# Antibody Fv variants against a Tremellomycetes BolA protein

The target is the BolA protein from Tremellomycetes: MDVDKTTLSVEQRMDQKLRSSLEIHHLEFVDTSGNCGMSYAVTIVSPNFAKKITLQRHKLVNQILAEEIAQLHAFSQKTLTPEQWEKEKTK

Starting Fv, with heavy (HC) and light (LC) chains each numbered sequentially: VH: QVQLVQSGAEVKKPGSSVKVSCKASGYSFKVGDFHWVRQAPGQGLEWMGEIIPIINDADYNQRFKGRVTITADESTSTAYMELSSLRSEDTAVYYCAREVDDGGHEYFIWGQGTLVTVSS VL: DIVMTQTPLSLSVTPGQPASISCRSSQSLLESDGNTYLHWYLQKPGQSPQLLIYEVSNRASGVPDRFSGSGSGTDFTLKISRVEAEDVGVYYCMQTFDYPLTFGQGTKLEIK

Modelled complex:
């Protein structure tokens, strides 16, 4: 009995795509739709964001997640290098 | 539409500091970076640094090592650039610029510029 | 730092004639995401810079189609098919591929 890959939640698909495309040091999804799975805020920590201004980081993520973002009502992202993440944590 | 309005022109003596403000309106203050760029009279454009407002983290061109400080105040939607130990070659127009998201395309919009004159 | 080299540094163009500006970077501006982070700005007299072309060849909103960009890797060109009086100013190429962000020296366009 085969499980169709399309039965993965949008969050699960986003997680898989991000981890297959980027070196992930930290990845956190927050459902901003009251647990309806229709809106997300995501924190992505990757060395692949080094040398990129914020909108270039967002463009890269949007390209990776184009299909999943199209299914969402809202999507926001915080894209950090590991160095920026360490600064954020010591606040 | 995002608009950036900068503080007025300043005349400074060598060795002093200047702090230029850049007030943003019409766009979320935390989306996209603020950049500072200067232009000496008759010269080209020189990037000074940026601030990432969502984490309040600034990064600088090494040419200004230790002399430039970029900050942001979310409550007033204002970014600041402070340049210390001023020299005559720091005479320039100082621009703030904002990254704008237009359908996933990155580009800058610019403030009107602030002339800083350093003379003894 | 990525050095951006523009040629020529000045142009004098008869209205209605074409103009061409070259920008060369000291290293490739093609990123692993498939995008090339080279942009063109116009600074009209007494004004701040305004975007003309982003990512090599894409015209910004409201920019006339007489402006076009082309190139790849390290060599880029801005063309104006028919220069008009409103096109006077200084043209800059800019890279956002790596820090520090850098600009070409500028090309001053005048009408003659």
């Amino acid at each position: 009995m085969d499980v169709d890959k399309t039965t993965l939640s949008v969050e699960q698909r986003m997680d898989q795509k991000l981890r297959s495309s980027l070196e992930i040091h930290h990845l956190e999804f927050v459902d901003t739709s009251g647990n309806c799975g229709m809106s997300y805020a995501v924190t992505i920590v990757s060395p692949n964001f080094a040398k990129k201004i914020t909108l270039q980081r967002h463009k890269l993520v949007n390209q990776i997640l184009a299909e999943e973002i199209a299914q969402l009502h809202a999507f926001s992202q915080k894209t950090l290098t590991p160095e920026q993440w360490e600064k954020e944590k010591t606040k | 539409q995002v608009q950036l309005v900068q503080s007025g022109a300043e005349v400074k003596k060598p060795g002093s500091s200047v702090k230029v403000s850049c007030k943003a309106s019409g766009y979320s203050f935390k989306v996209g970076d603020f950049h500072w760029v200067r232009q000496a009279p008759g010269q080209g454009l020189e990037w000074m640094g940026e601030i990432i407002p969502i984490i309040n983290d600034a990064d600088y061109n090494q040419r200004f090592k230790g002399r430039v400080t970029i900050t942001a105040d979310e409550s007033t939607s204002t970014a600041y650039m402070e340049l210390s130990s001023l020299r005559s070659e720091d005479t320039a127009v100082y621009y703030c610029a904002r990254e704008v998201d237009d359908g996933g395309h990155e580009y800058f919009i610019w403030g009107q510029g602030t002339l800083v004159t350093v003379s003894s | 730092d990525i050095v951006m080299t523009q040629t020529p540094l000045s142009l004098s163009v008869t209205p209605g004639q074409p103009a061409s500006i070259s920008c060369r970077s000291s290293q490739s501006l093609l990123e692993s995401d498939g995008n090339t982070y080279l942009h063109w700005y116009l600074q009209k007299p007494g004004q701040s810079p305004q975007l003309l072309i982003y990512e090599v060849s894409n015209r910004a909103s409201g920019v006339p189609d007489r402006f076009s960009g082309s190139g790849s890797g390290t060599d880029f060109t801005l063309k104006i098919s028919r220069v008009e009086a409103e096109d006077v100013g200084v043209y800059y190429c800019m890279q956002t591929f790596d820090y520090p962000l850098t600009f070409g020296q500028g090309t001053k366009l005048e009408i003659k």

Every structure and binding outcome described here is a computational prediction, not a measurement.

## Trial 1: HC Ile54Lys

With HC Ile54Lys, is binding to the target tightened or loosened?

Prediction: Tightened, by the look of it. In CDR-H2, isoleucine rests against target Lys78, whereas lysine finds no steady partner. The benefit may be indirect, since HC Asp33 now packs against target Thr54 and HC Asp57 hydrogen-bonds to target Gln84. This variant becomes the parent, the design that subsequent trials build on and are compared with.

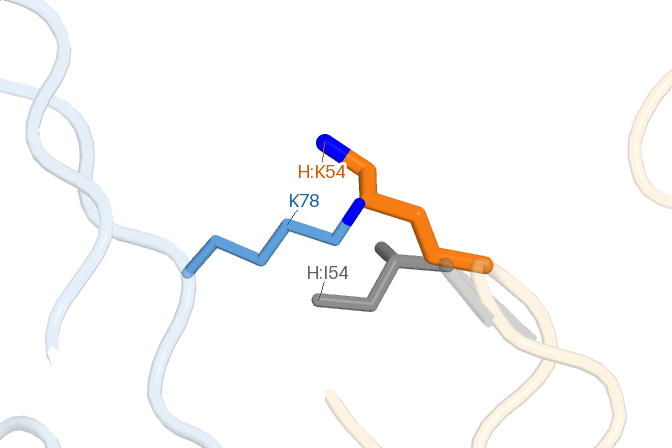
HC Ile54Lys near target Lys78, with the old side chain gray, the new one orange and target residues blue. Only one of the repeated predictions is pictured each time, with dashes for its possible hydrogen bonds; the text goes by what most predictions agree on, which may be fewer bonds.

## Trial 2: LC Asp33Asn

Does the LC Asp33Asn variant lose affinity for the target?

Prediction: No, affinity is preserved. Both side chains only graze target Leu60 and Gln63 from CDR-L1, so the charge seems to matter little here. The parent stays.

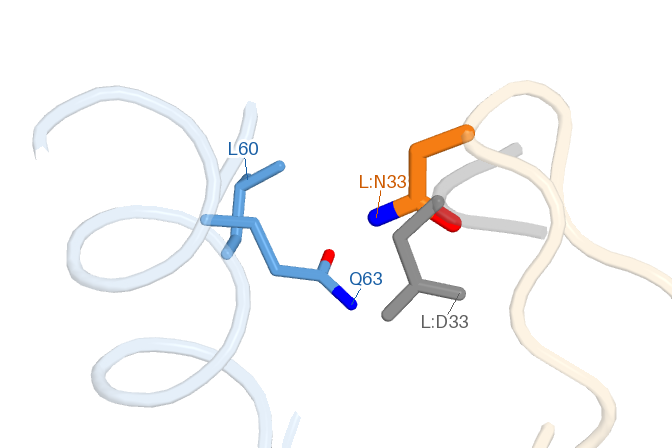
LC Asp33Asn beside target Leu60 and Gln63.

## Trial 3: LC Asp98Glu

What impact does LC Asp98Glu have on binding strength?

Prediction: Binding strength is essentially unaffected. The longer CDR-L3 acid lies against target Lys51, which aspartate only brushes. Neighbouring LC Phe97 and Tyr99 gain backbone hydrogen bonds to target Lys52 and Lys51, respectively, while LC Asn35 loses contact with target Lys59. These changes may offset one another, and the replacement is not kept.

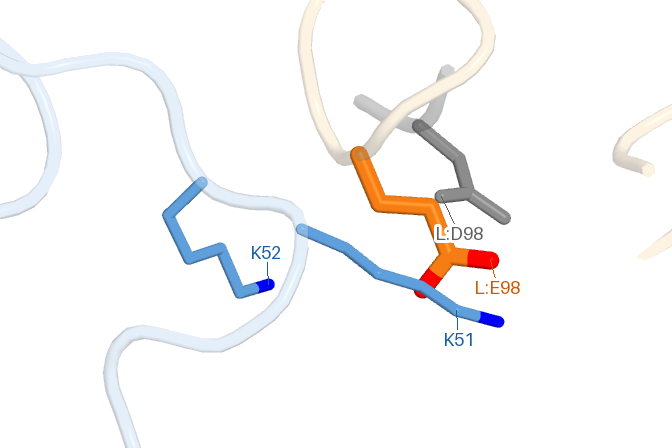
LC Asp98Glu with target Lys51 and Lys52.

## Trial 4: HC Gly32Ala

Could you tell me whether HC Gly32Ala loses or gains affinity relative to the parent?

Prediction: Neither gain nor loss. In CDR-H1, glycine skims target Leu55, while alanine's methyl group meets target Thr54. In an apparently even trade, HC Asp33 stops packing against that threonine and HC Glu106 against target Lys59. The parent is unchanged.

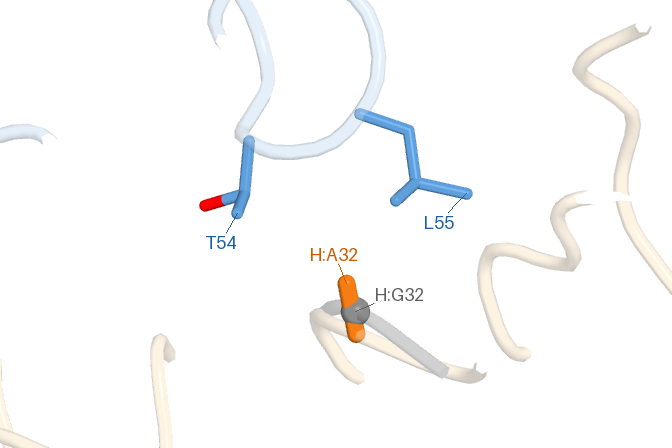
HC Gly32Ala with target Thr54 and Leu55.

## Trial 5: HC Asp57Leu

Does HC Asp57Leu tighten or loosen binding?

Prediction: It loosens binding greatly. The CDR-H2 aspartate hydrogen-bonds to target Gln84 and forms a salt bridge with target Lys87. Leucine's side chain can do neither, which probably explains the loss, although the variant cannot be placed reliably on the target. Aspartate stays.

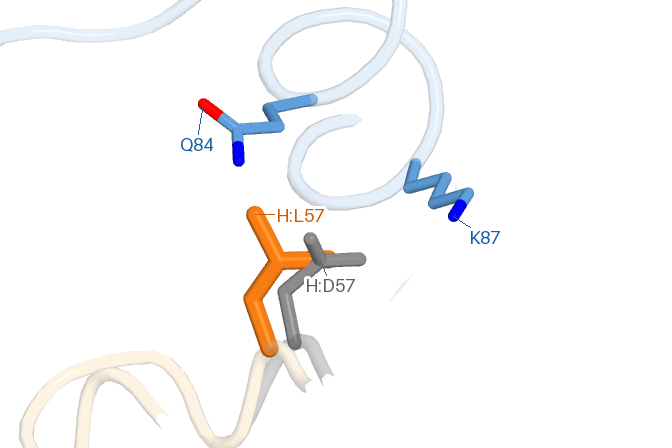
HC Asp57Leu overlaid on the parent's pose, with target Gln84 and Lys87.

## Trial 6: HC Glu99Trp and LC Asp33Met

Does the variant with HC Glu99Trp and LC Asp33Met lose affinity?

Prediction: Yes, much affinity is lost. HC Glu99 in CDR-H3 nestles against target Ile53 and Leu55 and hydrogen-bonds to the latter's backbone, while LC Asp33 makes only glancing contacts. Tryptophan may be too bulky, but the variant's pose is uncertain and the two effects cannot be separated. Both replacements are dropped.

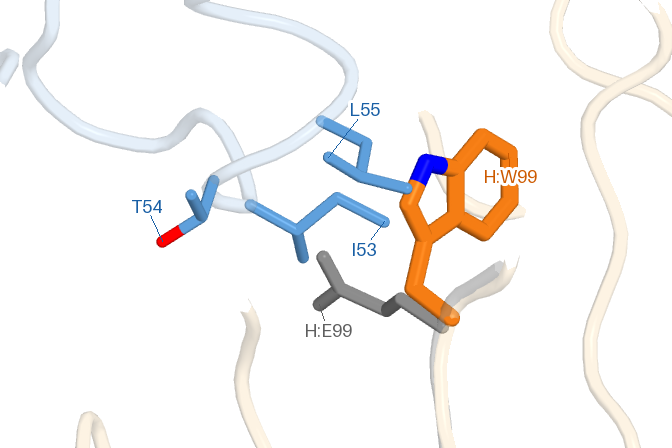
HC Glu99Trp overlaid on the parent's pose, with target Ile53, Thr54 and Leu55.

## Trial 7: HC Glu99Ser

How does HC Glu99Ser affect binding strength?

Prediction: Binding strength decreases sharply. No dependable pose emerges, but serine is probably too short to reproduce glutamate's packing and its hydrogen bond to the target Leu55 backbone. Together with the tryptophan trial, this suggests that both reach and shape matter here. Glutamate stays.

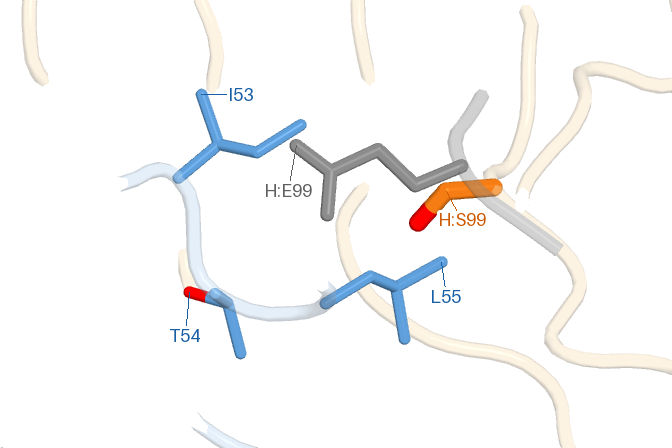
HC Glu99Ser with target Ile53, Thr54 and Leu55.

## Trial 8: LC Tyr99Leu

Would you tell me whether LC Tyr99Leu loses or gains affinity against the parent?

Prediction: It gains a great deal. The CDR-L3 tyrosine lies across target Lys51, Lys52 and Ile53. Leucine keeps the packing with Lys51 and Ile53 and adds a backbone-to-backbone hydrogen bond with Lys51. Target Lys52 gains a hydrogen bond with the LC Phe97 backbone and a salt bridge with LC Asp98, though LC Asn35 leaves target Lys59. The smaller side chain may let the loop settle more snugly. This variant is the new parent.

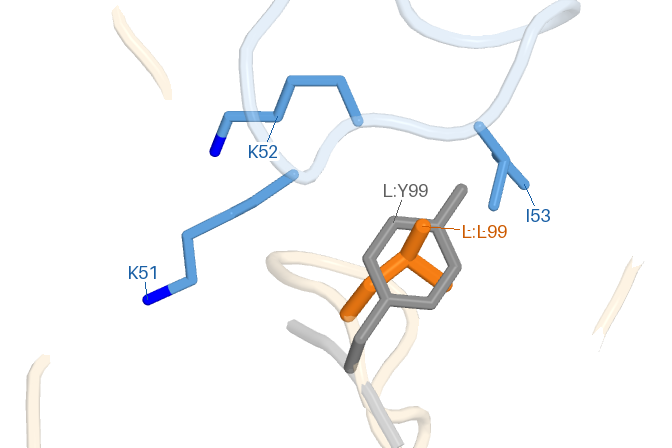
LC Tyr99Leu with target Lys51, Lys52 and Ile53.

## Trial 9: HC Ser28Thr and LC Asn35Asp

With HC Ser28Thr and LC Asn35Asp, is binding tightened or loosened?

Prediction: Seemingly neither. HC position 28 in CDR-H1 has no lasting target contact either way. In CDR-L1, aspartate turns a faint contact with target Lys59 into a salt bridge, and the contacts do not explain why this brings no benefit. Neither replacement is kept.

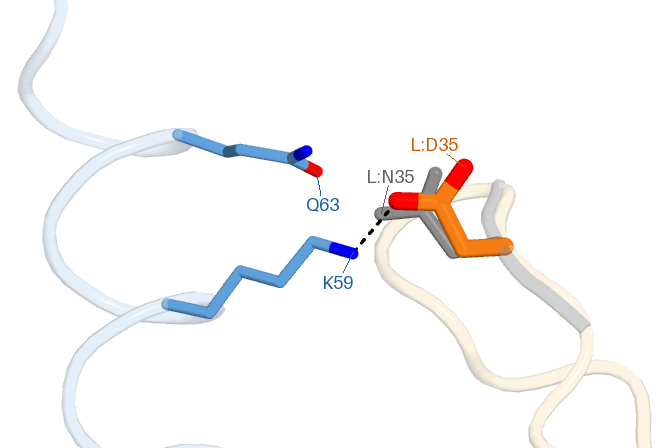
LC Asn35Asp with target Lys59 and Gln63.

## Trial 10: HC Asp57Lys and LC Asp98Pro

Does combining HC Asp57Lys with LC Asp98Pro cost affinity?

Prediction: Yes, the loss is large. In the parent, HC Asp57 pairs with target Lys87 and LC Asp98 with target Lys52. Both acids disappear, the new lysine may repel target Lys87, and proline may distort CDR-L3. The variant has no trustworthy pose, and the blame cannot be apportioned. The parent stays.

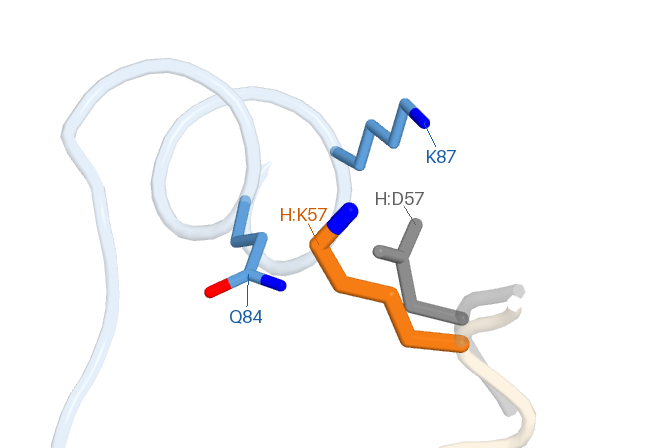
HC Asp57Lys overlaid on the parent's pose, with target Gln84 and Lys87.

## Trial 11: HC Val31Asp and LC Asp33Asn

What is the impact of HC Val31Asp with LC Asp33Asn on binding strength?

Prediction: Binding strength increases. HC Asp31 in CDR-H1 meets target His58, where valine has no stable contact. LC Asn33 goes beyond aspartate's light touch, packing against target Leu60 and Gln63 and hydrogen-bonding to the latter. HC Phe29 also engages target Leu55 and His58, and HC His35 reaches target Ile53. LC Asp33Asn alone is neutral in trial 2, hinting that HC Asp31 contributes, but that trial has a different parent. Both replacements are carried forward.

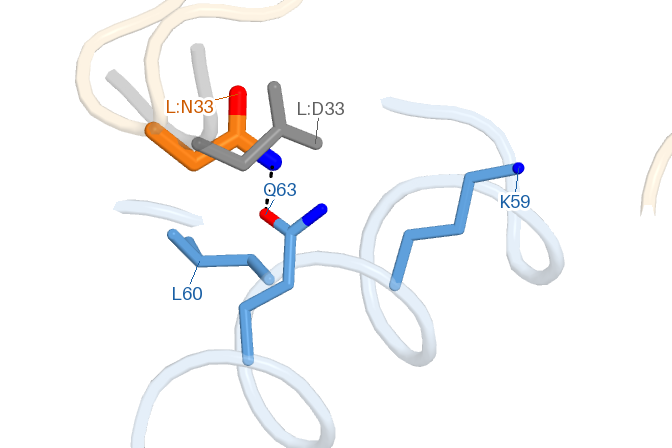
LC Asp33Asn with target Lys59, Leu60 and Gln63.

## Trial 12: HC Ile52Trp and LC Tyr37Gln

Could you say whether HC Ile52Trp with LC Tyr37Gln loses or gains affinity relative to the parent?

Prediction: It loses affinity heavily. In CDR-H2, isoleucine grazes target Thr54, Arg57 and Gln84, whereas tryptophan presses against target Thr54, Lys78, Thr79 and Leu80. In CDR-L1, glutamine keeps tyrosine's contact with target Gln56 and adds a hydrogen bond. However, HC Phe29 and His35 lose their packing, so the local gains may come at the expense of the wider fit. Neither is kept.

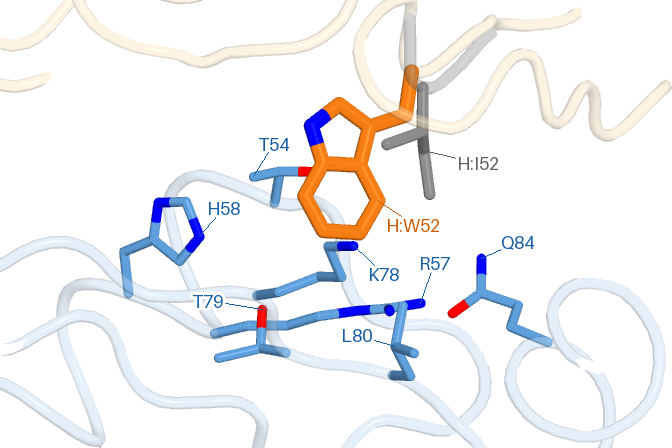
HC Ile52Trp among target Thr54, Arg57, His58, Lys78, Thr79, Leu80 and Gln84.

## Trial 13: LC Tyr37Lys

With LC Tyr37Lys, is binding tightened or loosened?

Prediction: Loosened, it appears. Like tyrosine, lysine lies against target Gln56, but it brings a probably unfavorable positive charge close to target Lys59. HC Glu106 gains polar bonds to both target residues, while HC Phe29 and His35 again lose their packing. Tyrosine stays.

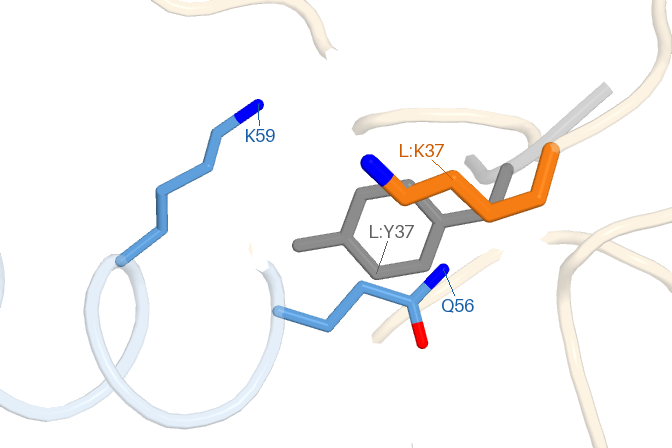
LC Tyr37Lys with target Gln56 and Lys59.

## Trial 14: LC Ser32Arg

Does the LC Ser32Arg variant lose affinity for the target?

Prediction: No, affinity is about the same. The CDR-L1 serine just reaches target Leu60, while arginine rests on it and hydrogen-bonds to the target Ser21 backbone. The cost of ordering a flexible side chain may cancel these gains. The parent stays.

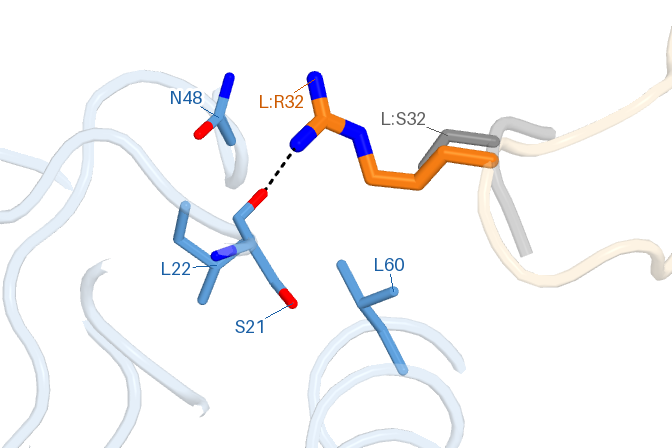
LC Ser32Arg with target Ser21, Leu22, Asn48 and Leu60.

## Trial 15: LC Leu99Asp and LC Leu101Gly

How do LC Leu99Asp and LC Leu101Gly together affect binding strength?

Prediction: Binding strength falls steeply. Aspartate retains leucine's contacts with target Lys51 and Ile53, while glycine gives up a slight contact with Ile53. HC Phe29 and His35 lose their packing, although HC Asp57, Asp101 and Glu106 gain contacts. Removing two CDR-L3 leucines may deprive target Ile53 of nonpolar cover, but neither replacement is tested alone. Both are dropped.

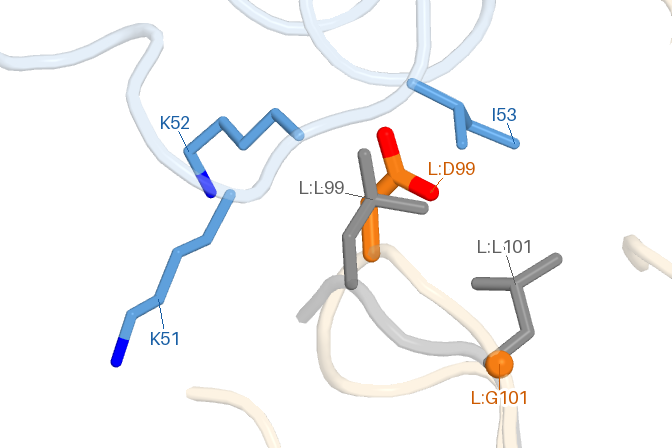
LC Leu99Asp and Leu101Gly with target Lys51, Lys52 and Ile53.

## The final design

The best design, from trial 11, carries HC Val31Asp, HC Ile54Lys, LC Asp33Asn and LC Tyr99Leu, and is predicted to bind far better than the start.

Final sequence: VH: QVQLVQSGAEVKKPGSSVKVSCKASGYSFKDGDFHWVRQAPGQGLEWMGEIIPKINDADYNQRFKGRVTITADESTSTAYMELSSLRSEDTAVYYCAREVDDGGHEYFIWGQGTLVTVSS VL: DIVMTQTPLSLSVTPGQPASISCRSSQSLLESNGNTYLHWYLQKPGQSPQLLIYEVSNRASGVPDRFSGSGSGTDFTLKISRVEAEDVGVYYCMQTFDLPLTFGQGTKLEIK

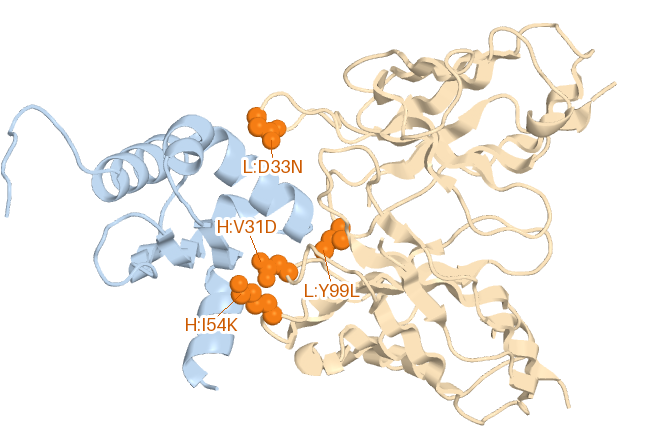
The final complex, with the target pale blue, the binder pale orange and side chains that differ from the start as orange spheres.

## What does this target want from a binder?

The predictions favor acids facing the target's lysines: HC Asp57 at Lys87, LC Glu31 and Asp98 at Lys52, and LC Glu55 at Lys59. Among these, the evidence is strongest for HC Asp57. They also favor glutamate at HC 99, reaching the target Leu55 backbone, and leucine at LC 99, against target Lys51 and Ile53.

Around this core, the preferred residues are lysine at HC 54, tyrosine at LC 37 beside target Gln56, and the combination of HC Asp31 and LC Asn33, facing target His58 and Gln63.

The predictions argue against removing the acids at HC 57 or 99, placing lysine at LC 37, or stripping both leucines from CDR-L3. Extra contacts alone do not ensure better computed binding, and every variant seen to lose the packing of HC Phe29 and His35 fares worse despite gains elsewhere.